Tuning a minibinder against the Eubacteriales head decoration protein

The target is the head decoration protein from Eubacteriales.

Target sequence: MNFTRTTYDNDMEILYSNANLVTFSGTVLAANVTEADEHGKKYVASGSLIDKDGNVVKQTGATGSETLSSTPASILYKTVDVTNGDEACSLIVEGYLRADRVLDGFSDKVVAAIKTALPNIKFI

Starting binder sequence: APEDQQLKIFEEMMQKQKKIAKKMKKGGNKASQPLYLKILRGLTADQAAFARWRRRLRRRRRRRD

A model of the two together, with the target as the first chain:
Amino acid sequence: MNFTRTTYDNDMEILYSNANLVTFSGTVLAANVTEADEHGKKYVASGSLIDKDGNVVKQTGATGSETLSSTPASILYKTVDVTNGDEACSLIVEGYLRADRVLDGFSDKVVAAIKTALPNIKFI
Amino acid sequence: APEDQQLKIFEEMMQKQKKIAKKMKKGGNKASQPLYLKILRGLTADQAAFARWRRRLRRRRRRRD
């Protein structure tokens, strides 16, 4: 059986468990993706940190001076296709998420900031 | 209190979603109709969910205090 080449199978893997999962609807901005992929598509991936304005929150700064580009308010539950503009999304505000899937690539200082900003999410 | 900050953030986000929906309705643009309906459906579901979440967060605060 062929799956699509998107991250659909991996979207279900950011949850450590589905206990106490709380999500709200939001809008993900297409402006988060400046360049389309090799297939002409623009995606915002499941597990992305999303601020109060629909922007993806990224680590910025040089090694040893890393910060967050803005304050995360939620985590994107499902990958969203924004190729054709801003799109509706599901935002996690409480639950049990896999640290290795969501926090991979952030420095320890930035991870501490993420956990402070998202007090109702446990990273396991 | 961190719980109050999170509740305020999501109240503001729900208001932004309402403004987006109002703008789409006034524009009358059929091309935006699928997103408009998704936003309305989400706002309807969110009202009860937000009330439950607020109650849960306030209960946690009382137990902690």

All structures here are computed, so every effect on binding is a prediction rather than a measurement.

Trial 1. What does F50E + R60E do to the starting binder, our first template?

Result: Predicted binding is weaker. In the template's second helix, F50 rests against target F24 and R60 forms a salt bridge with target E94. The variant cannot be placed reliably, but both glutamates look ill suited: one puts charge beside an aromatic ring, and the other faces another acid.

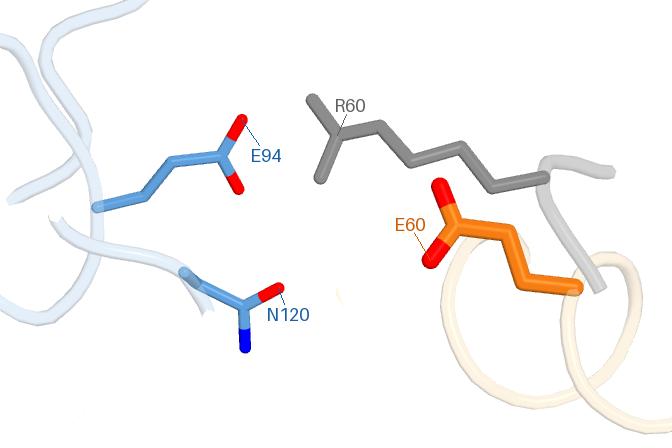
R60E near target E94 and N120, with the old side chain in gray, the new one in orange and target residues in blue. Only one of the repeated predictions is pictured each time, with dashes for its possible hydrogen bonds; a bond that most other predictions lack is treated as absent in the text.

Trial 2. How does R56Q + L57F, also in helix 2, fare?

Result: The pair is predicted to be neutral, and the template stays. Q56 gives up the salt bridge to target E94, while F57 settles against target N120, which leucine only grazed. Either that bridge is dispensable or gains elsewhere offset its loss.

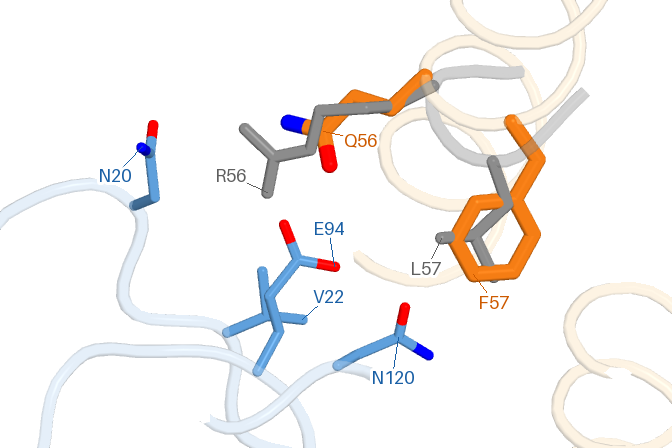
R56Q + L57F with target N20, V22, E94 and N120.

Trial 3. What happens with K16N + Q17R + K38H + A49I?

Result: The variant ranks lower. In the template, K16 and K38 form salt bridges with target D53 and E87 respectively, Q17 hydrogen bonds to target T27, and A49 just reaches target F24. Disturbing several polar contacts at once may be the cost, though the new binding mode is too uncertain to tell.

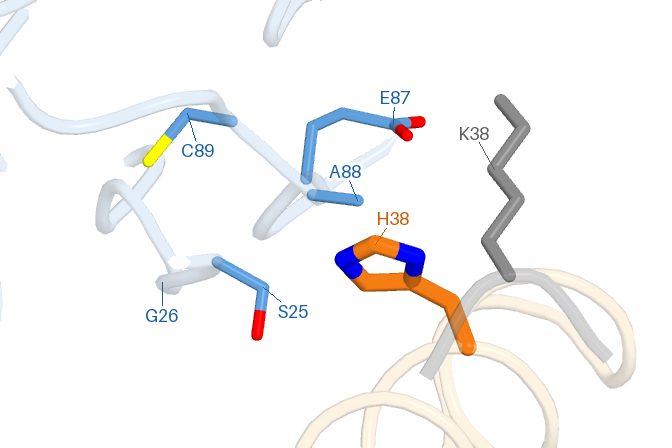
K38H beside target E87, A88 and nearby residues.

Trial 4. Does F50W + R56M change the ranking?

Result: It stays about level, so neither mutation is kept. W50 lies against target F24 as phenylalanine did, and M56 loses the salt bridge to target E94. Together with trial 2, this suggests that position 56 can do without its charge.

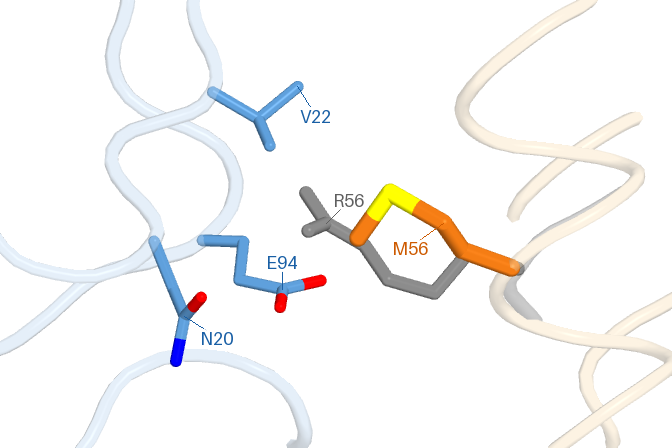
R56M near target N20, V22 and E94.

Trial 5. What is the effect of I20L + A31R?

Result: The design is predicted to bind better and becomes the template. I20, in helix 1, only brushed target T27, and neither L20 nor loop position 31 holds a lasting contact. Binder Q6 gains a hydrogen bond to the backbone of target A73. The benefit may be indirect, perhaps because leucine favors a helix more than isoleucine does, but the mutated residues' contacts do not explain it.

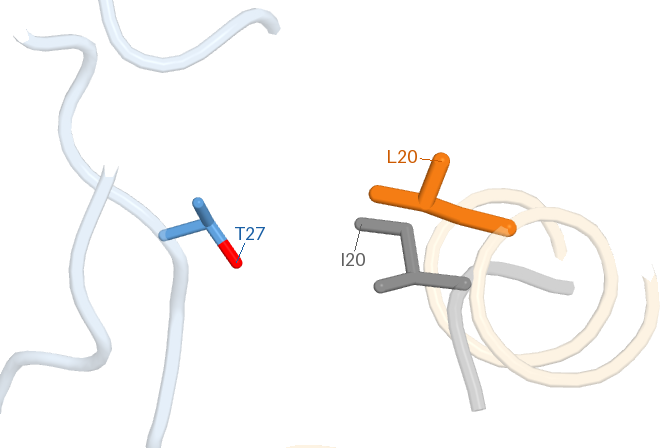
I20L shown with target T27.

Trial 6. Where does P2I + E3D + Q17V + D46Y rank?

Result: Far lower, with no dependable placement on the target. In the template, P2 and E3 lie near target P119, while Q17 and D46 hydrogen bond to T27 and S25 along a target strand. Valine's side chain cannot make such bonds and tyrosine is much bulkier than aspartate, so a disrupted hold on that strand is plausible.

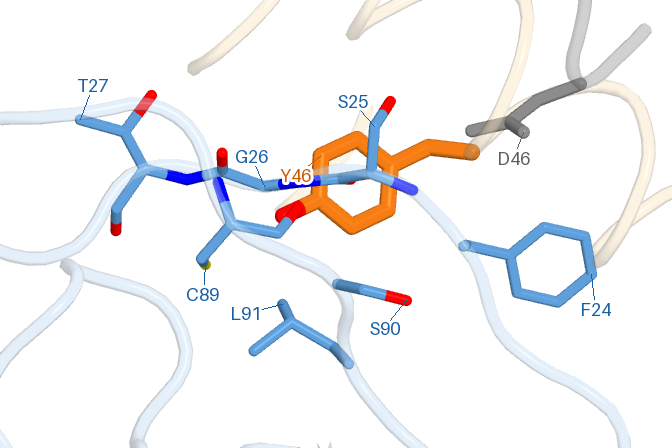
D46Y, with the variant laid onto the earlier design's pose, near target F24, S25, G26 and T27.

Trial 7. What about Q6K + I39V?

Result: Predicted binding is much weaker. Q6, in helix 1, hydrogen bonds to target N120 and the backbone of target A73, whereas K6 simply leans on target P119. Binder position 39 skims target T27 either way. The lost bonds are the more visible suspect, although the mutations are not tested apart.

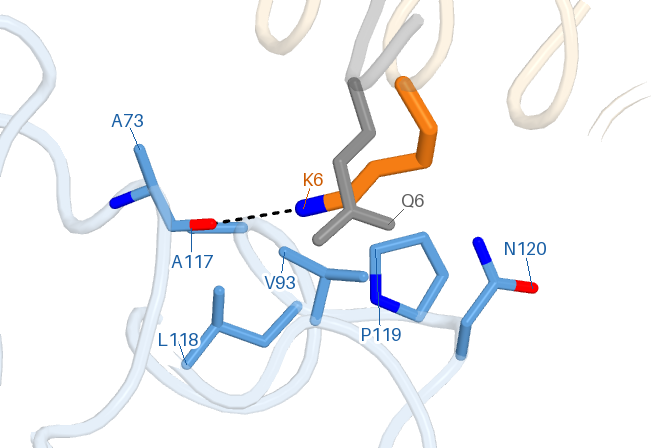
Q6K among target A73, P119, N120 and their neighbors.

Trial 8. How does the binder respond to E3R + L57R?

Result: The pair is predicted to be strongly deleterious. R3 gains a hydrogen bond to target N120 and R57 a salt bridge to target E94, where the old residues made only glancing contact. However, binder Q6 trades its bonds to target A73 and N120 for one to the backbone of target A117, and binder F10 leaves target A73. New polar contacts may displace more useful ones.

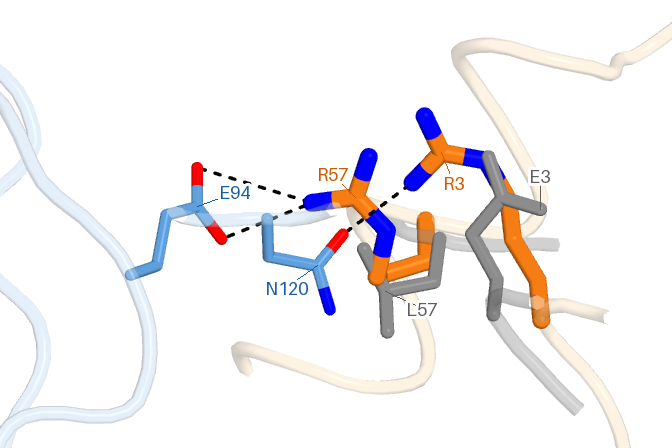
E3R + L57R with target E94 and N120.

Trial 9. What comes of Q6T + K16T, both in helix 1?

Result: The design ranks higher and is the new template. T6 keeps the hydrogen bond to target N120. K16 paired with target D53 but also sat close to the positive target K52; T16 instead bonds to the K52 backbone and rests against D53. Relief of charge repulsion may help, as may new contacts from binder E12, M13 and L20 to target K52, A73 and T27 respectively.

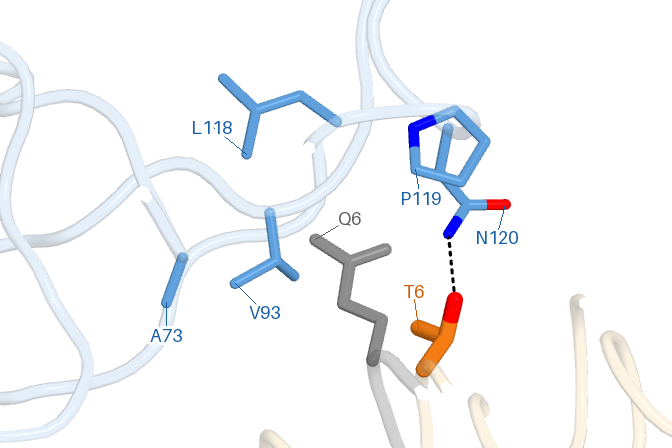
Q6T near target A73, V93, P119 and N120.

Trial 10. How does M13Y + L20I + F50W + W53F compare with the template?

Result: It is predicted to bind much worse, and no trustworthy complex emerges. In the template, M13 fits against target K52 and A73, and L20 against target T27. W53 covers target V22, F24 and V93 and hydrogen bonds to target E94, a bond phenylalanine cannot supply. F50W was tolerated in trial 4, so suspicion falls more on the other three.

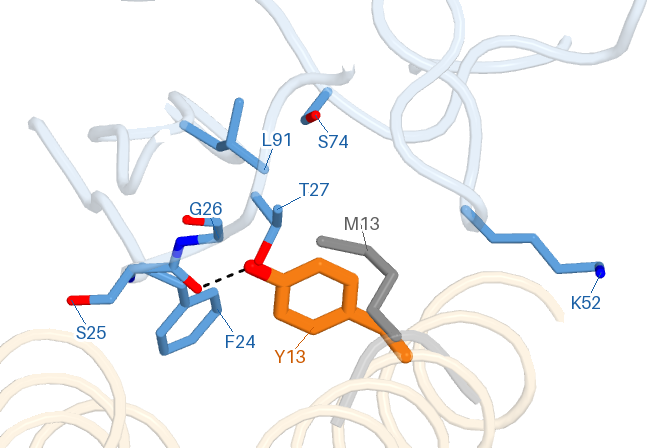
M13Y surrounded by target residues including F24, K52, S74 and L91.

Trial 11. What does G42A + A49K + F50Q + R60D do along helix 2?

Result: The variant ranks far lower. A42 still hardly reaches target S25, and K49 adds contacts with target F24 and the T23 backbone. But Q50 offers target F24 a polar group in place of a ring, D60 loses the bonds to target E94 and N120, and binder D46 drops a hydrogen bond to target S25. These losses apparently outweigh the gains.

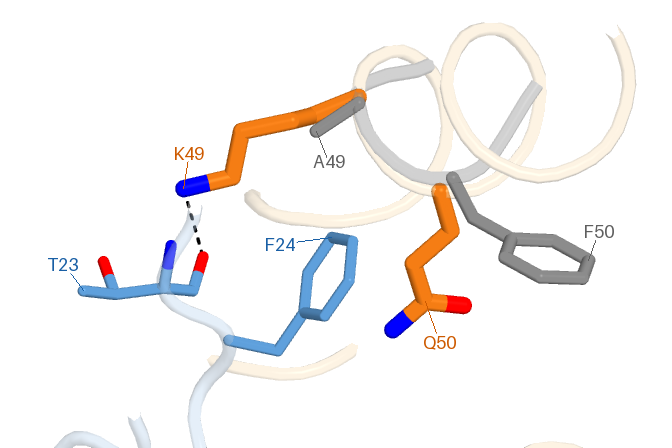
A49K + F50Q beside target T23 and F24.

Trial 12. What is predicted for Q5K + F10V + E12Q + D65Q?

Result: Predicted binding is stronger, and all four mutations join the template. V10 keeps the contact with target F24 and Q12 the one with target K52, while positions 5 and 65 make no stable contact. Binder M13 now reaches target L91 and binder A49 meets target F24, although T6 and R60 lose their hydrogen bonds to target N120. The smaller valine may let the helices seat more closely, but it is not tested alone.

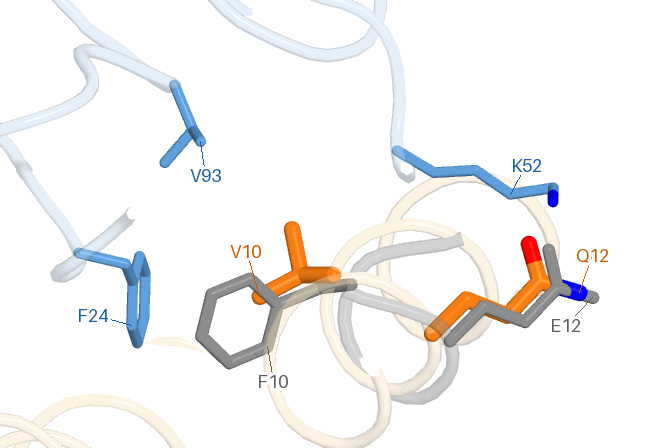
F10V + E12Q with target F24, K52 and V93.

Trial 13. How does P2A + R56W turn out?

Result: This variant is predicted to bind much worse. W56 replaces the salt bridge to target E94 with a hydrogen bond and lies against target N20. Position 2 has no persistent contact before or after, and the binder even gains contacts elsewhere. The contacts leave this drop unexplained.

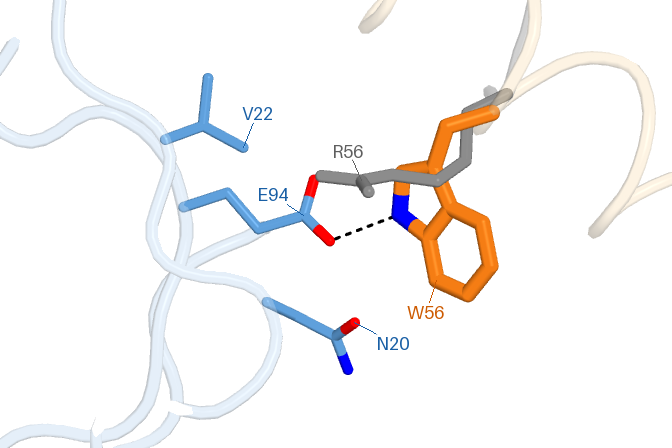
R56W next to target N20, V22 and E94.

Trial 14. And what of W53Y + R56W?

Result: The combination is predicted to be neutral and is not carried forward. Y53 preserves the contacts with target V22 and F24 and the hydrogen bond to target E94, though not the reach to target V93 and N120. W56 holds no steady contact here. Tyrosine seems a workable substitute at 53, and R56W is evidently not costly in every setting.

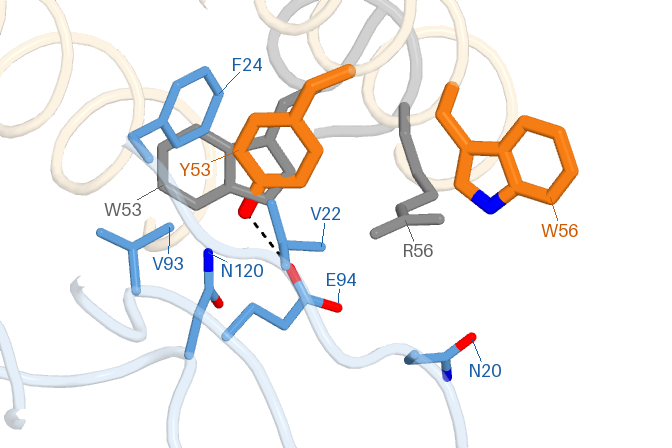
W53Y + R56W with target V22, F24, V93, E94 and nearby residues.

Trial 15. What follows from M13F + I39Q?

Result: The design ranks far lower, and its position on the target is unresolved. In the template, M13 nestles among target K52, A73 and L91, while I39 only grazes target T27. As in trial 10, a rigid ring may not fit where flexible methionine does, though both trials include other mutations.

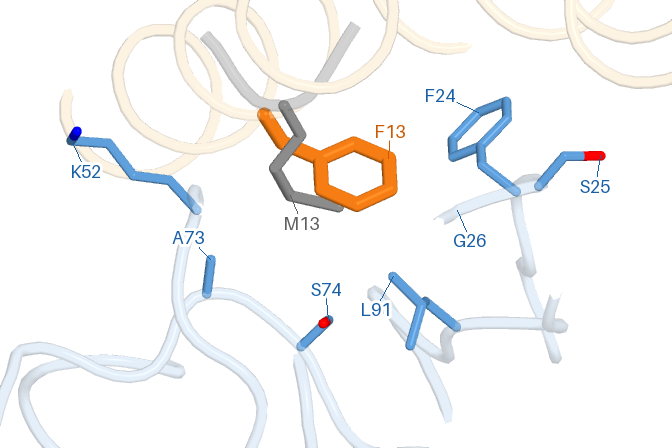
M13F amid target K52, A73, L91 and their neighbors.

Trial 16. How does D46Y + A49Y affect the design?

Result: The pair is predicted to be deleterious. Both tyrosines touch target F24, and Y46 retains the bond to the backbone of target S25 but loses aspartate's other bond to that serine. The binder shifts, pulling F50 off target F24, W53 off target V22 and M13 off target K52. The extra bulk probably crowds this patch.

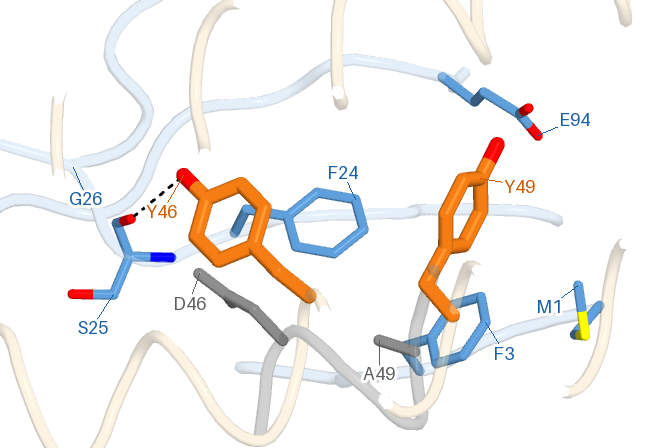
D46Y + A49Y near target residues including F24, S25 and G26.

Trial 17. Where does V10F + L35Y land?

Result: It ranks far below the template. The restored F10 touches target V93 instead of F24, and binder A49 also loses target F24. In helix 2, L35 spanned target D86, E87 and A88, but Y35 keeps only E87. Either larger side chain could spoil the fit.

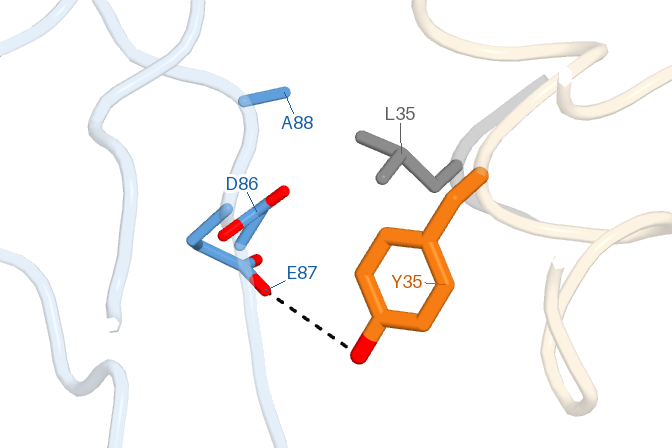
L35Y alongside target D86, E87 and A88.

Trial 18. What is the outcome of Q12F + T16S + L20Y + R60Q?

Result: Predicted binding is weaker. F12 stays against target K52, and Y20 adds a hydrogen bond to target D86. However, S16 loses threonine's hold on target K52 and D53, Q60 loses the salt bridge to target E94, and binder M13 leaves target L91. The gains seem too small to compensate.

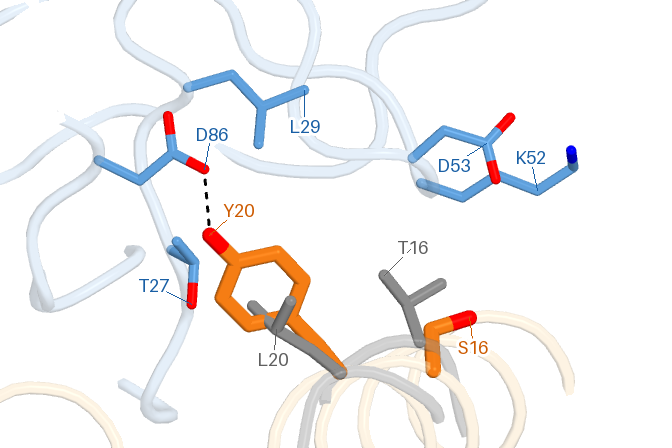
L20Y + T16S with target T27, L29, K52, D53 and D86.

The best design is the template from trial 12, which ranks far higher than the start and has a confidently predicted interface. It carries Q5K + Q6T + F10V + E12Q + K16T + I20L + A31R + D65Q.

Final binder sequence: APEDKTLKIVEQMMQTQKKLAKKMKKGGNKRSQPLYLKILRGLTADQAAFARWRRRLRRRRRRRQ

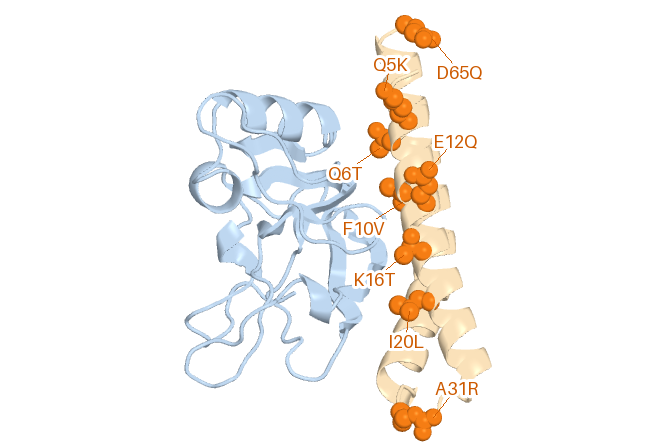
The final complex, with the target in pale blue, the binder in pale orange and side chains that differ from the start as orange spheres.

What does this target want from a binder? Because mutations always came in groups, the preferences at each position are inferences. The predictions favor hydrophobic cover for target F24, supplied by small V10 and A49 and aromatic residues at binder positions 50 and 53. At 53, they favor a ring that can also hydrogen bond to target E94, meaning tryptophan or tyrosine. Flexible M13 suits the space between target K52, A73 and L91, while leucines at 20 and 35 suit target T27 and the stretch from target D86 to A88.

Around that core, the predictions favor binder Q17 and D46 for hydrogen bonds to target T27 and S25, threonine at 6, and an uncharged threonine at 16 beside target K52. Of the binder arginines facing target E94, R60 looks worth keeping, since every variant that replaces it ranks lower, while R56 appears more negotiable.

The predictions argue against bulky rings at binder positions 10, 13, 35, 46 and 49, polar residues at 50, acids at 60 and lysine at 6. They also warn against judging a mutation by its new bonds alone, because several variants add a contact and still rank lower.